# Designing a minibinder for Eimeria peptidyl-tRNA hydrolase

The target is peptidyl-tRNA hydrolase from Eimeria: MLSSDTPPTGNVHSDAPTTGTSSSGEWDPLVQYVVVRRDLASELQWPLGAVVAQACHAAVDALGLAMEQSREEARRYLAEGSGMRTVVLQVSDEGELLKLREKLVQKQVGHKLWQEEPEMIPTALASIPIRKSAGRVFKGLKLLS

The starting minibinder: SESRWSRYVREFLKAFARLLLKLLRQLEEADRRGDPKGRRRALRRFEEEASRAARRFAEKADRDS

Here is the predicted structure of the unmutated complex.
């Protein structure tokens, strides 16, 4: 049983102003998660540049969404510059990508799915910048290699 | 231990971050002035510049491989 209900919890959180904007930079930083289908290269034999472009498109789309919906967090993330934390992961195929997307929708995690024209093939997705602690849905995925 | 695939993606995003901050300031200014046309122009420019940059990085990745 936690007795945090007795003291107003809000006061404690507001007392971390030195890191209130990016205090989680130490332990709970903003992270953008980017997920790419590995079968684009391994089965469909897409060149490196084409696969990278899918990831980049998804990531930029998600940042555009963040500018609309989470503007302060988008600013905080982008202000890190070279220190921006971006985790690039893989899934095996379209089916696994779409299953992941369903989980993101259910957990209300902001994201964008990239579909490659003209066939509208889903190839990648990316989250908006979110706290690392909110990224549990991405745990267990392998780094893109 | 990170692959070069991931490195290209991260390098693209880092290179693009300054442009995204510029767009964000333009969106904030348009919102402050109540300028929906200015807001749409900023977003359209972002999409065009992002597409060109992504294409350049993809071409670079292919040449390097």
């Amino acid at each position: 049983m936690l007795s945090s209900d007795t003291p107003p919890t809000g006061n404690v959180h507001s007392d971390a102003p030195t890191t209130g904007t990016s205090s989680s930079g130490e332990w709970d930083p903003l992270v953008q998660y980017v997920v790419v289908r590995r079968d684009l290269a391994s089965e469909l034999q897409w060149p490196l540049g084409a696969v990278v472009a899918q990831a980049c498109h998804a990531a930029v789309d998600a940042l555009g969404l963040a500018m609309e919906q989470s503007r302060e967090e988008a600013r905080r993330y982008l202000a890190e510059g070279s220190g921006m934390r971006t985790v690039v992961l893989q899934v095996s195929d379209e089916g696994e990508l779409l299953k992941l997307r369903e989980k993101l929708v259910q957990k209300q995690v902001g994201h964008k799915l990239w579909q490659e024209e003209p066939e509208m093939i889903p190839t990648a997705l990316a989250s908006i910048p979110i706290r690392k602690s909110a990224g549990r849905v991405f745990k267990g995925l392998k780094l893109l290699s | 231990s990170e692959s070069r695939w991931s490195r290209y993606v991260r390098e693209f995003l880092k290179a693009f971050a300054r442009l995204l901050l510029k767009l964000l300031r333009q969106l904030e200014e348009a919102d402050r002035r109540g300028d929906p046309k200015g807001r749409r122009r900023a977003l359209r420019r972002f999409e065009e510049e992002a597409s060109r940059a992504a294409r350049r990085f993809a071409e670079k990745a292919d040449r390097d491989s």

All structures here are computed, and every statement about binding rests on a prediction rather than a measurement.

## The two helices along the target

The first candidate changes the binder by L13I/L24E/A50S, and predicted affinity decreases sharply against the starting design, our initial reference. In helix 1, I13 keeps leucine's contact with target A59 but loses T86. E24 forms a salt bridge with target R75 but leaves R71. In helix 2, polar S50 gives up alanine's packing on target V60. Lost packing may outweigh the new charge pair.

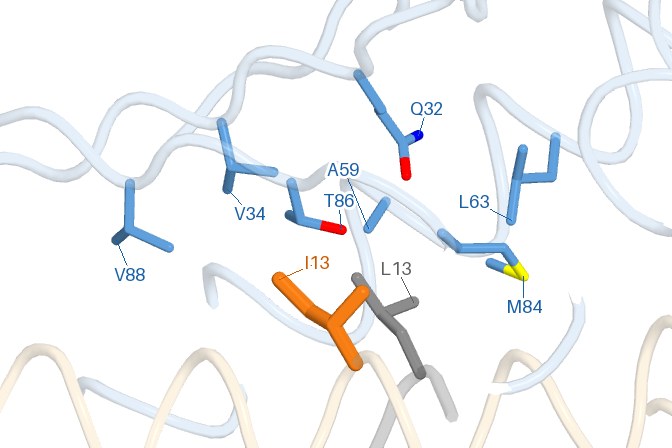
L13I near target A59 and T86, with the old side chain gray, the new one orange and target residues blue. Each close-up shows one of several predicted models, with close polar atoms joined by dashes; the text goes by what most predictions agree on, which may be fewer bonds.

V9F/L24F brings a large predicted loss, with no reliable placement of the binder. In the reference, V9 sits against target A55, C56 and V88, and L24 against M67, R71 and R75. A rigid phenyl ring may be too bulky at either site.

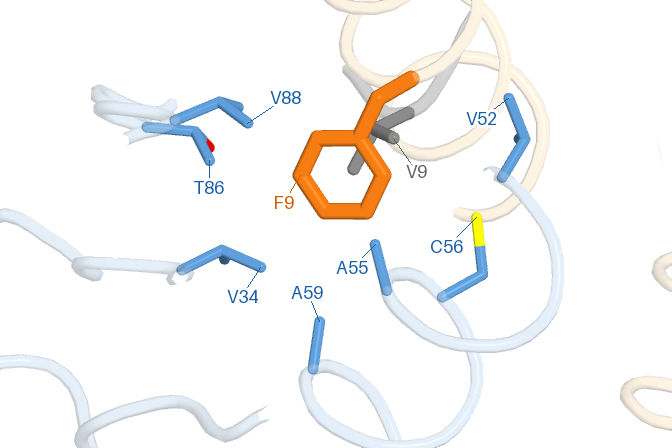
V9F among target A55, C56 and V88.

With R10T/F46L, the modelled interface deteriorates. The long R10 lies on target T86, which threonine scarcely reaches. F46 packs against target V60, whereas leucine only grazes that area. Both side chains shrink, and looser packing is a plausible cause.

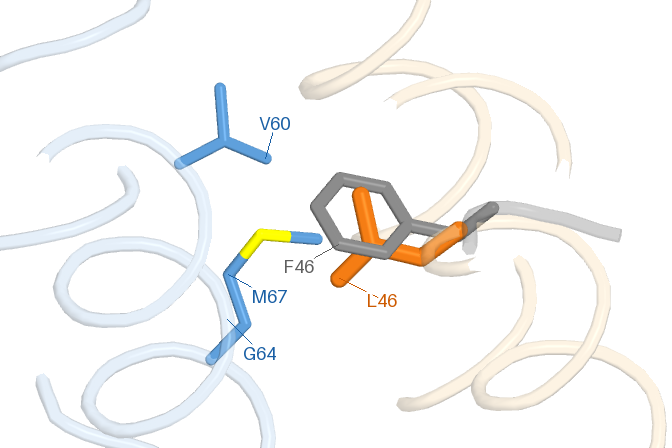
F46L beside target V60, G64 and M67.

Y8R/L20I/F46K is predicted to be very harmful and yields no trustworthy pose. In the reference, Y8 covers target L48 and V52, L20 meets M67 and L78, and F46 meets V60. Charges probably suit these nonpolar surfaces poorly, although the reshaped side chain at 20 may also contribute. The starting design remains the reference.

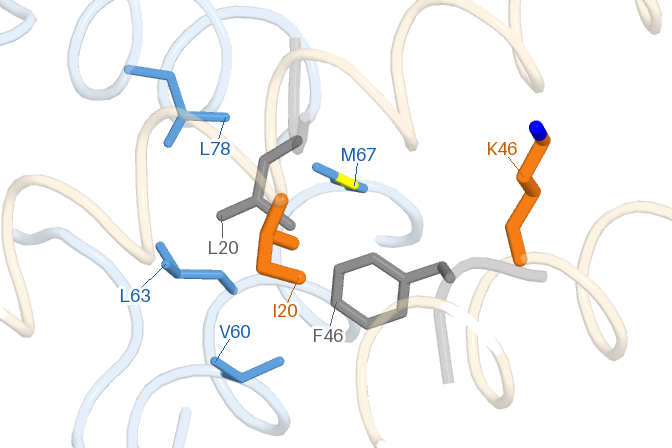
L20I and F46K near target V60, L63, M67 and L78, with the variant laid onto the earlier design's pose.

## Helix 2 opposite target H57

S51H/A54V produces a large predicted gain. Serine and alanine hardly reach the target here. H51 now hydrogen-bonds to target H57 and D61 and packs on H57 and W114, while V54 lies against A53, C56, H57 and V60. Histidine offers both polar atoms and a flat ring, and valine adds compact nonpolar bulk. Together they seem to fill unused space, though their shares cannot be separated. This candidate becomes the reference.

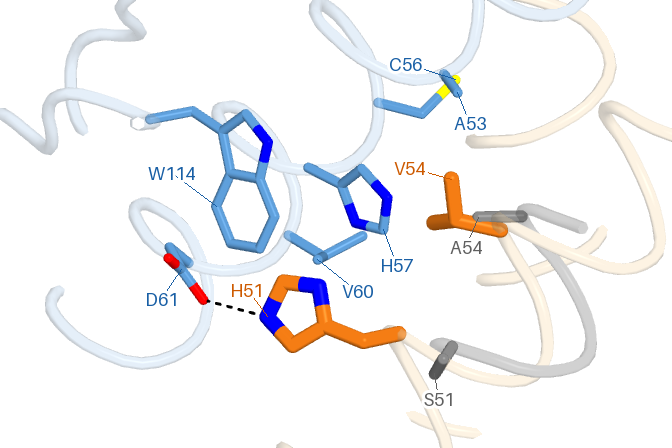
S51H and A54V facing target A53, C56, H57, V60, D61 and W114.

## Helix 1 from target V88 to R75

For V9A/L24Y, predicted affinity falls steeply, and the pose is uncertain. Alanine would remove much of V9's packing on target V52, A55, C56 and V88. Tyrosine puts a large ring where L24 meets target M67, R71 and R75. Both failed replacements of V9 come with an aromatic residue at 24, so either position could be responsible.

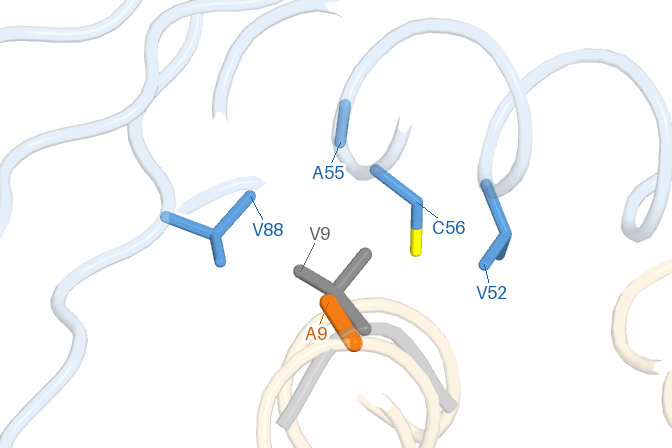
V9A amid target V52, A55, C56 and V88.

R4L/S6Q/L24D is predicted to be helpful. L4 packs on target L48, as arginine did. Q6 keeps serine's contact with target V88 and reaches far enough to hydrogen-bond to its backbone. D24 still touches target M67 and R75, and adds salt bridges to R71 and R75. An acid suits this basic patch, yet the earlier E24 candidate fared badly. Glutamate bridged only to R75, so geometry may matter, as may the accompanying changes. All three changes enter the reference.

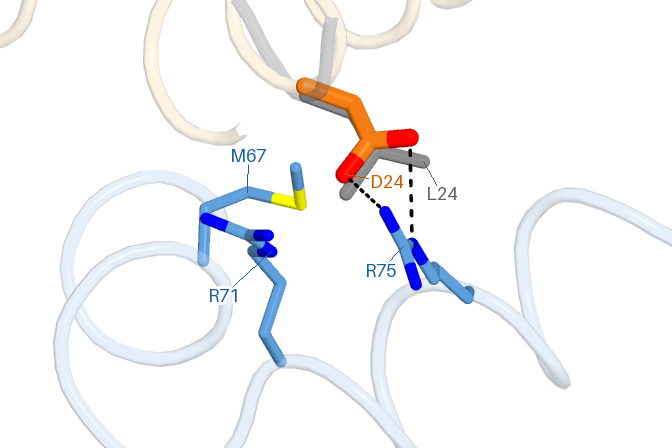
L24D next to target M67, R71 and R75.

The modelled interface deteriorates markedly with D24L/A58V. Leucine retains packing on target M67 and R75 but cannot form aspartate's salt bridges. V58 touches target G49 and A53 just as alanine does, while binder V9 loses target V52 and A55. Missing charge pairs and crowding at 58 are both possible causes.

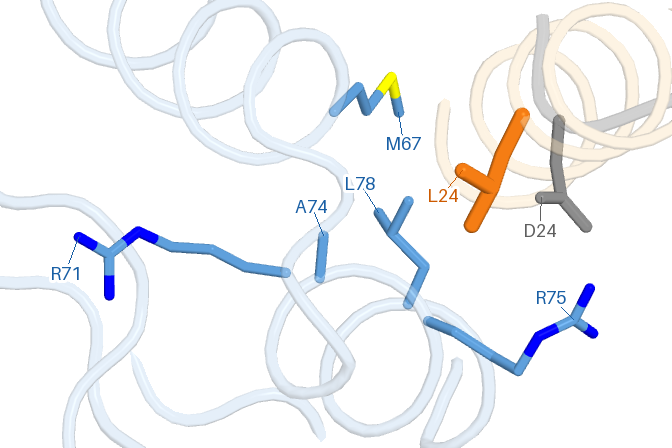
D24L with target M67, R71, A74, R75 and L78.

## The binder's ends and the middle of helix 1

A large predicted loss follows S3T/L20D/D62I, and the model cannot place the binder with confidence. In the reference, S3 and D62 hydrogen-bond to the backbones of target L144 and G49, respectively. Isoleucine has no side-chain group for such a bond. Aspartate at 20 would also put a charge against target L63 and L78, probably a costly substitute for leucine.

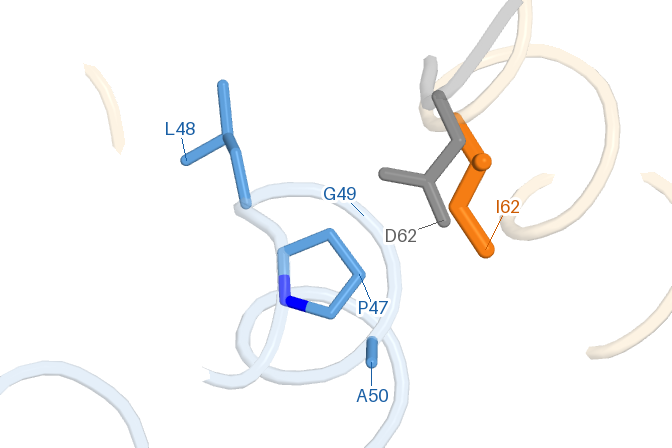
D62I beside target P47, L48, G49 and A50.

R10K/F16M/D62L is predicted to be harmless. K10 packs on target T86, which arginine now only brushes. M16 keeps phenylalanine's contact with target V60 but loses L63. L62 stays against target P47 and G49 without the hydrogen bond. That bond thus appears dispensable, which turns suspicion toward L20D in the previous candidate. With no gain, the reference stands.

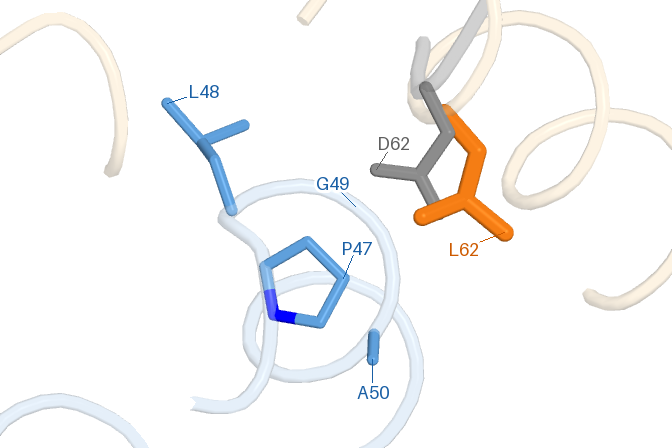
D62L alongside target P47, L48, G49 and A50.

Predicted affinity holds steady with V9I/S65N. Isoleucine, branched like valine, meets the same target residues, V52, A55, C56 and V88, so the site seems to tolerate a little more bulk. N65 packs on target L48, which serine barely reaches, without evident benefit. Neither change is kept.

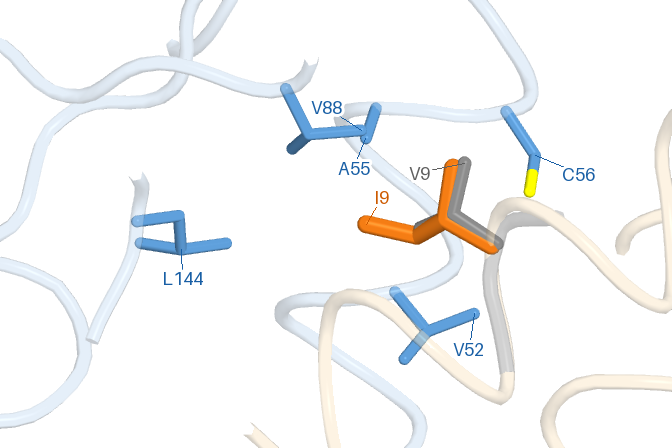
V9I against target V52, A55, C56, V88 and L144.

## The surface between target L48 and V60

F12M/L27F/V54L gives a predicted loss. M12 retains target C56 but loses the ring's contact with V60. L54 keeps target C56 and H57 but, unlike valine, misses A53 and V60. F27 has the same partners as leucine, target M67 and R71. Poorer coverage of V60 is a reasonable explanation, and a longer side chain need not pack better.

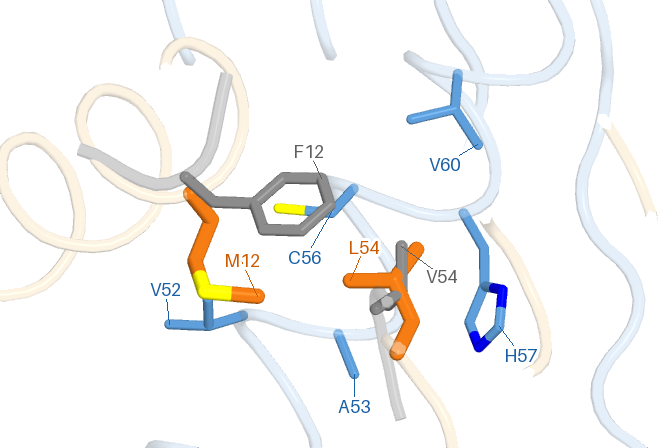
V54L and F12M around target V52, A53, C56, H57 and V60.

W5P/D62N leaves the modelled interface about as good as before. Proline keeps target L48, L144 and S145 but gives up tryptophan's contacts with R38, A41 and V51. N62 preserves the hydrogen bond to target G49. Binder Q6 moves its hydrogen bond from the backbone of target V88 to that of L144. The contacts do not readily explain why losing so large a ring costs so little. The reference is retained.

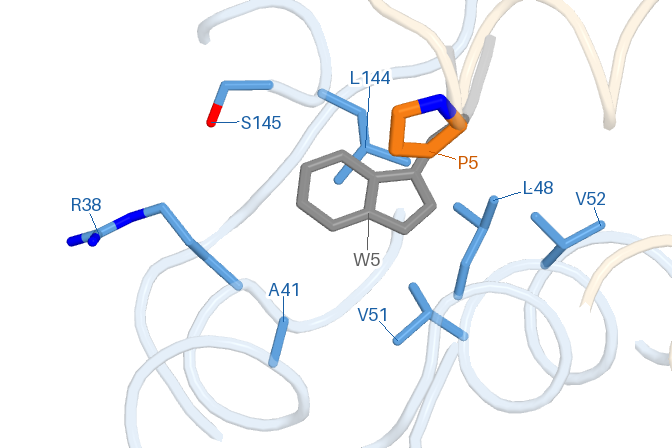
W5P near target R38, A41, L48, V51, L144 and S145.

L13F/L20S/V54F is predicted to be severely harmful, with no dependable pose. Rings replace L13, which sits on target A59 and T86, and V54, which fits against the helix bearing target H57. Serine withdraws L20's nonpolar bulk from target L63 and L78. Overfilling the first two sites or underfilling the third could each account for the result.

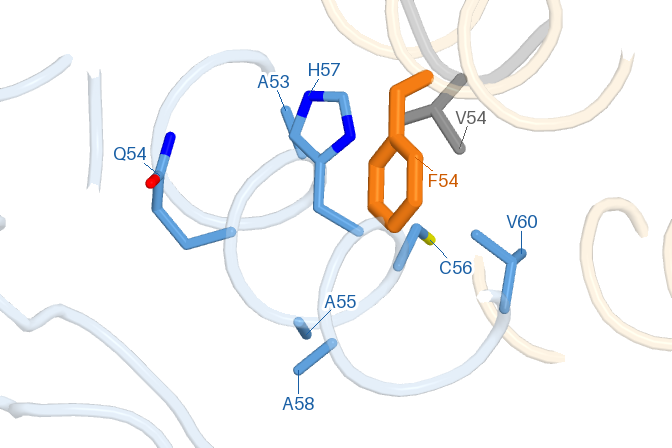
V54F by target A53, C56, H57 and V60, with the variant laid onto the earlier design's pose.

Predicted affinity decreases with F16M/F46L. In the reference, F16 packs on target V60 and L63, and F46 on G64. Neither replacement holds a stable target contact, and binder F12 also loses target V60. F16M was tolerated in another combination, whereas both candidates with F46L fare worse. This points toward position 46, though the rings may also support each other.

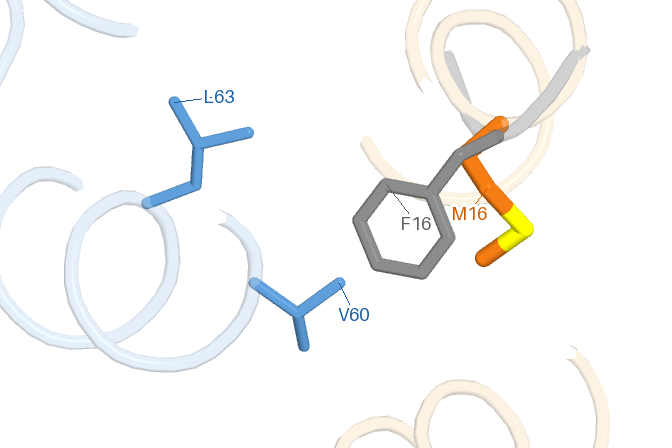
F16M opposite target V60 and L63.

L27F/A58L/A61V leads to a large predicted loss. F27 keeps target M67 and R71, L58 keeps G49 and A53, and V61 packs on L48, which alanine only skims. Elsewhere, binder W5 loses target R38, and Q6 loses its hydrogen bond to target V88. As with A58V, extra bulk at 58 may nudge the binder out of position, although neither change is tested alone.

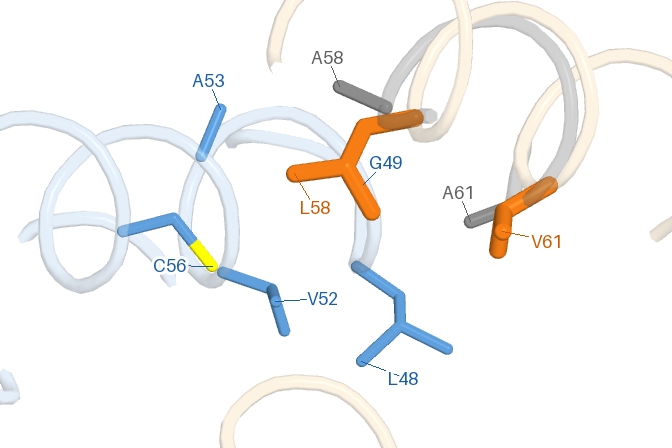
A58L and A61V facing target L48, G49, V52, A53 and C56.

## The whole interface

The best design carries R4L/S6Q/L24D/S51H/A54V, a large predicted gain over the start with a confidently modelled interface: SESLWQRYVREFLKAFARLLLKLDRQLEEADRRGDPKGRRRALRRFEEEAHRAVRRFAEKADRDS

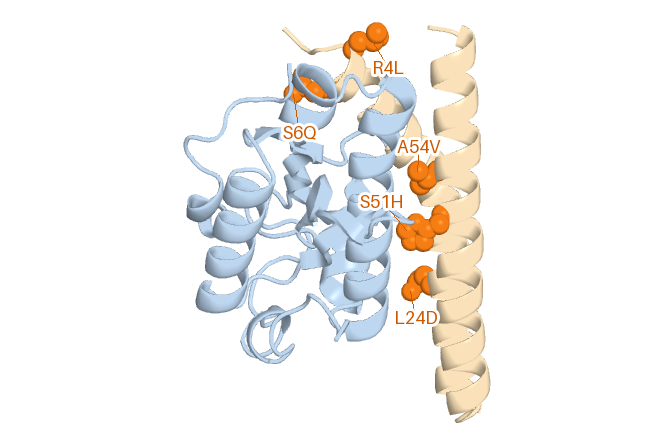
The final complex, with the target pale blue, the binder pale orange and side chains that differ from the start as orange spheres.

The predictions favor a nonpolar face on helix 1: Y8 over target L48 and V52, valine or isoleucine at 9, F12 near target V60, and leucines at 13 and 20. On helix 2, they favor keeping F46 and pairing H51 with V54 around target H57. Polar contacts complete the interface, with Q6 at the backbone of target V88, and D24, E28 and D31 at the basic patch formed by target R71 and R75. Binder positions 5 and 62 appear more forgiving.

The modelled results argue against charges on the nonpolar face, replacing L20, aromatic rings at 24, and anything larger than valine at 54 or alanine at 58. Because every candidate combines changes, these preferences remain inferences.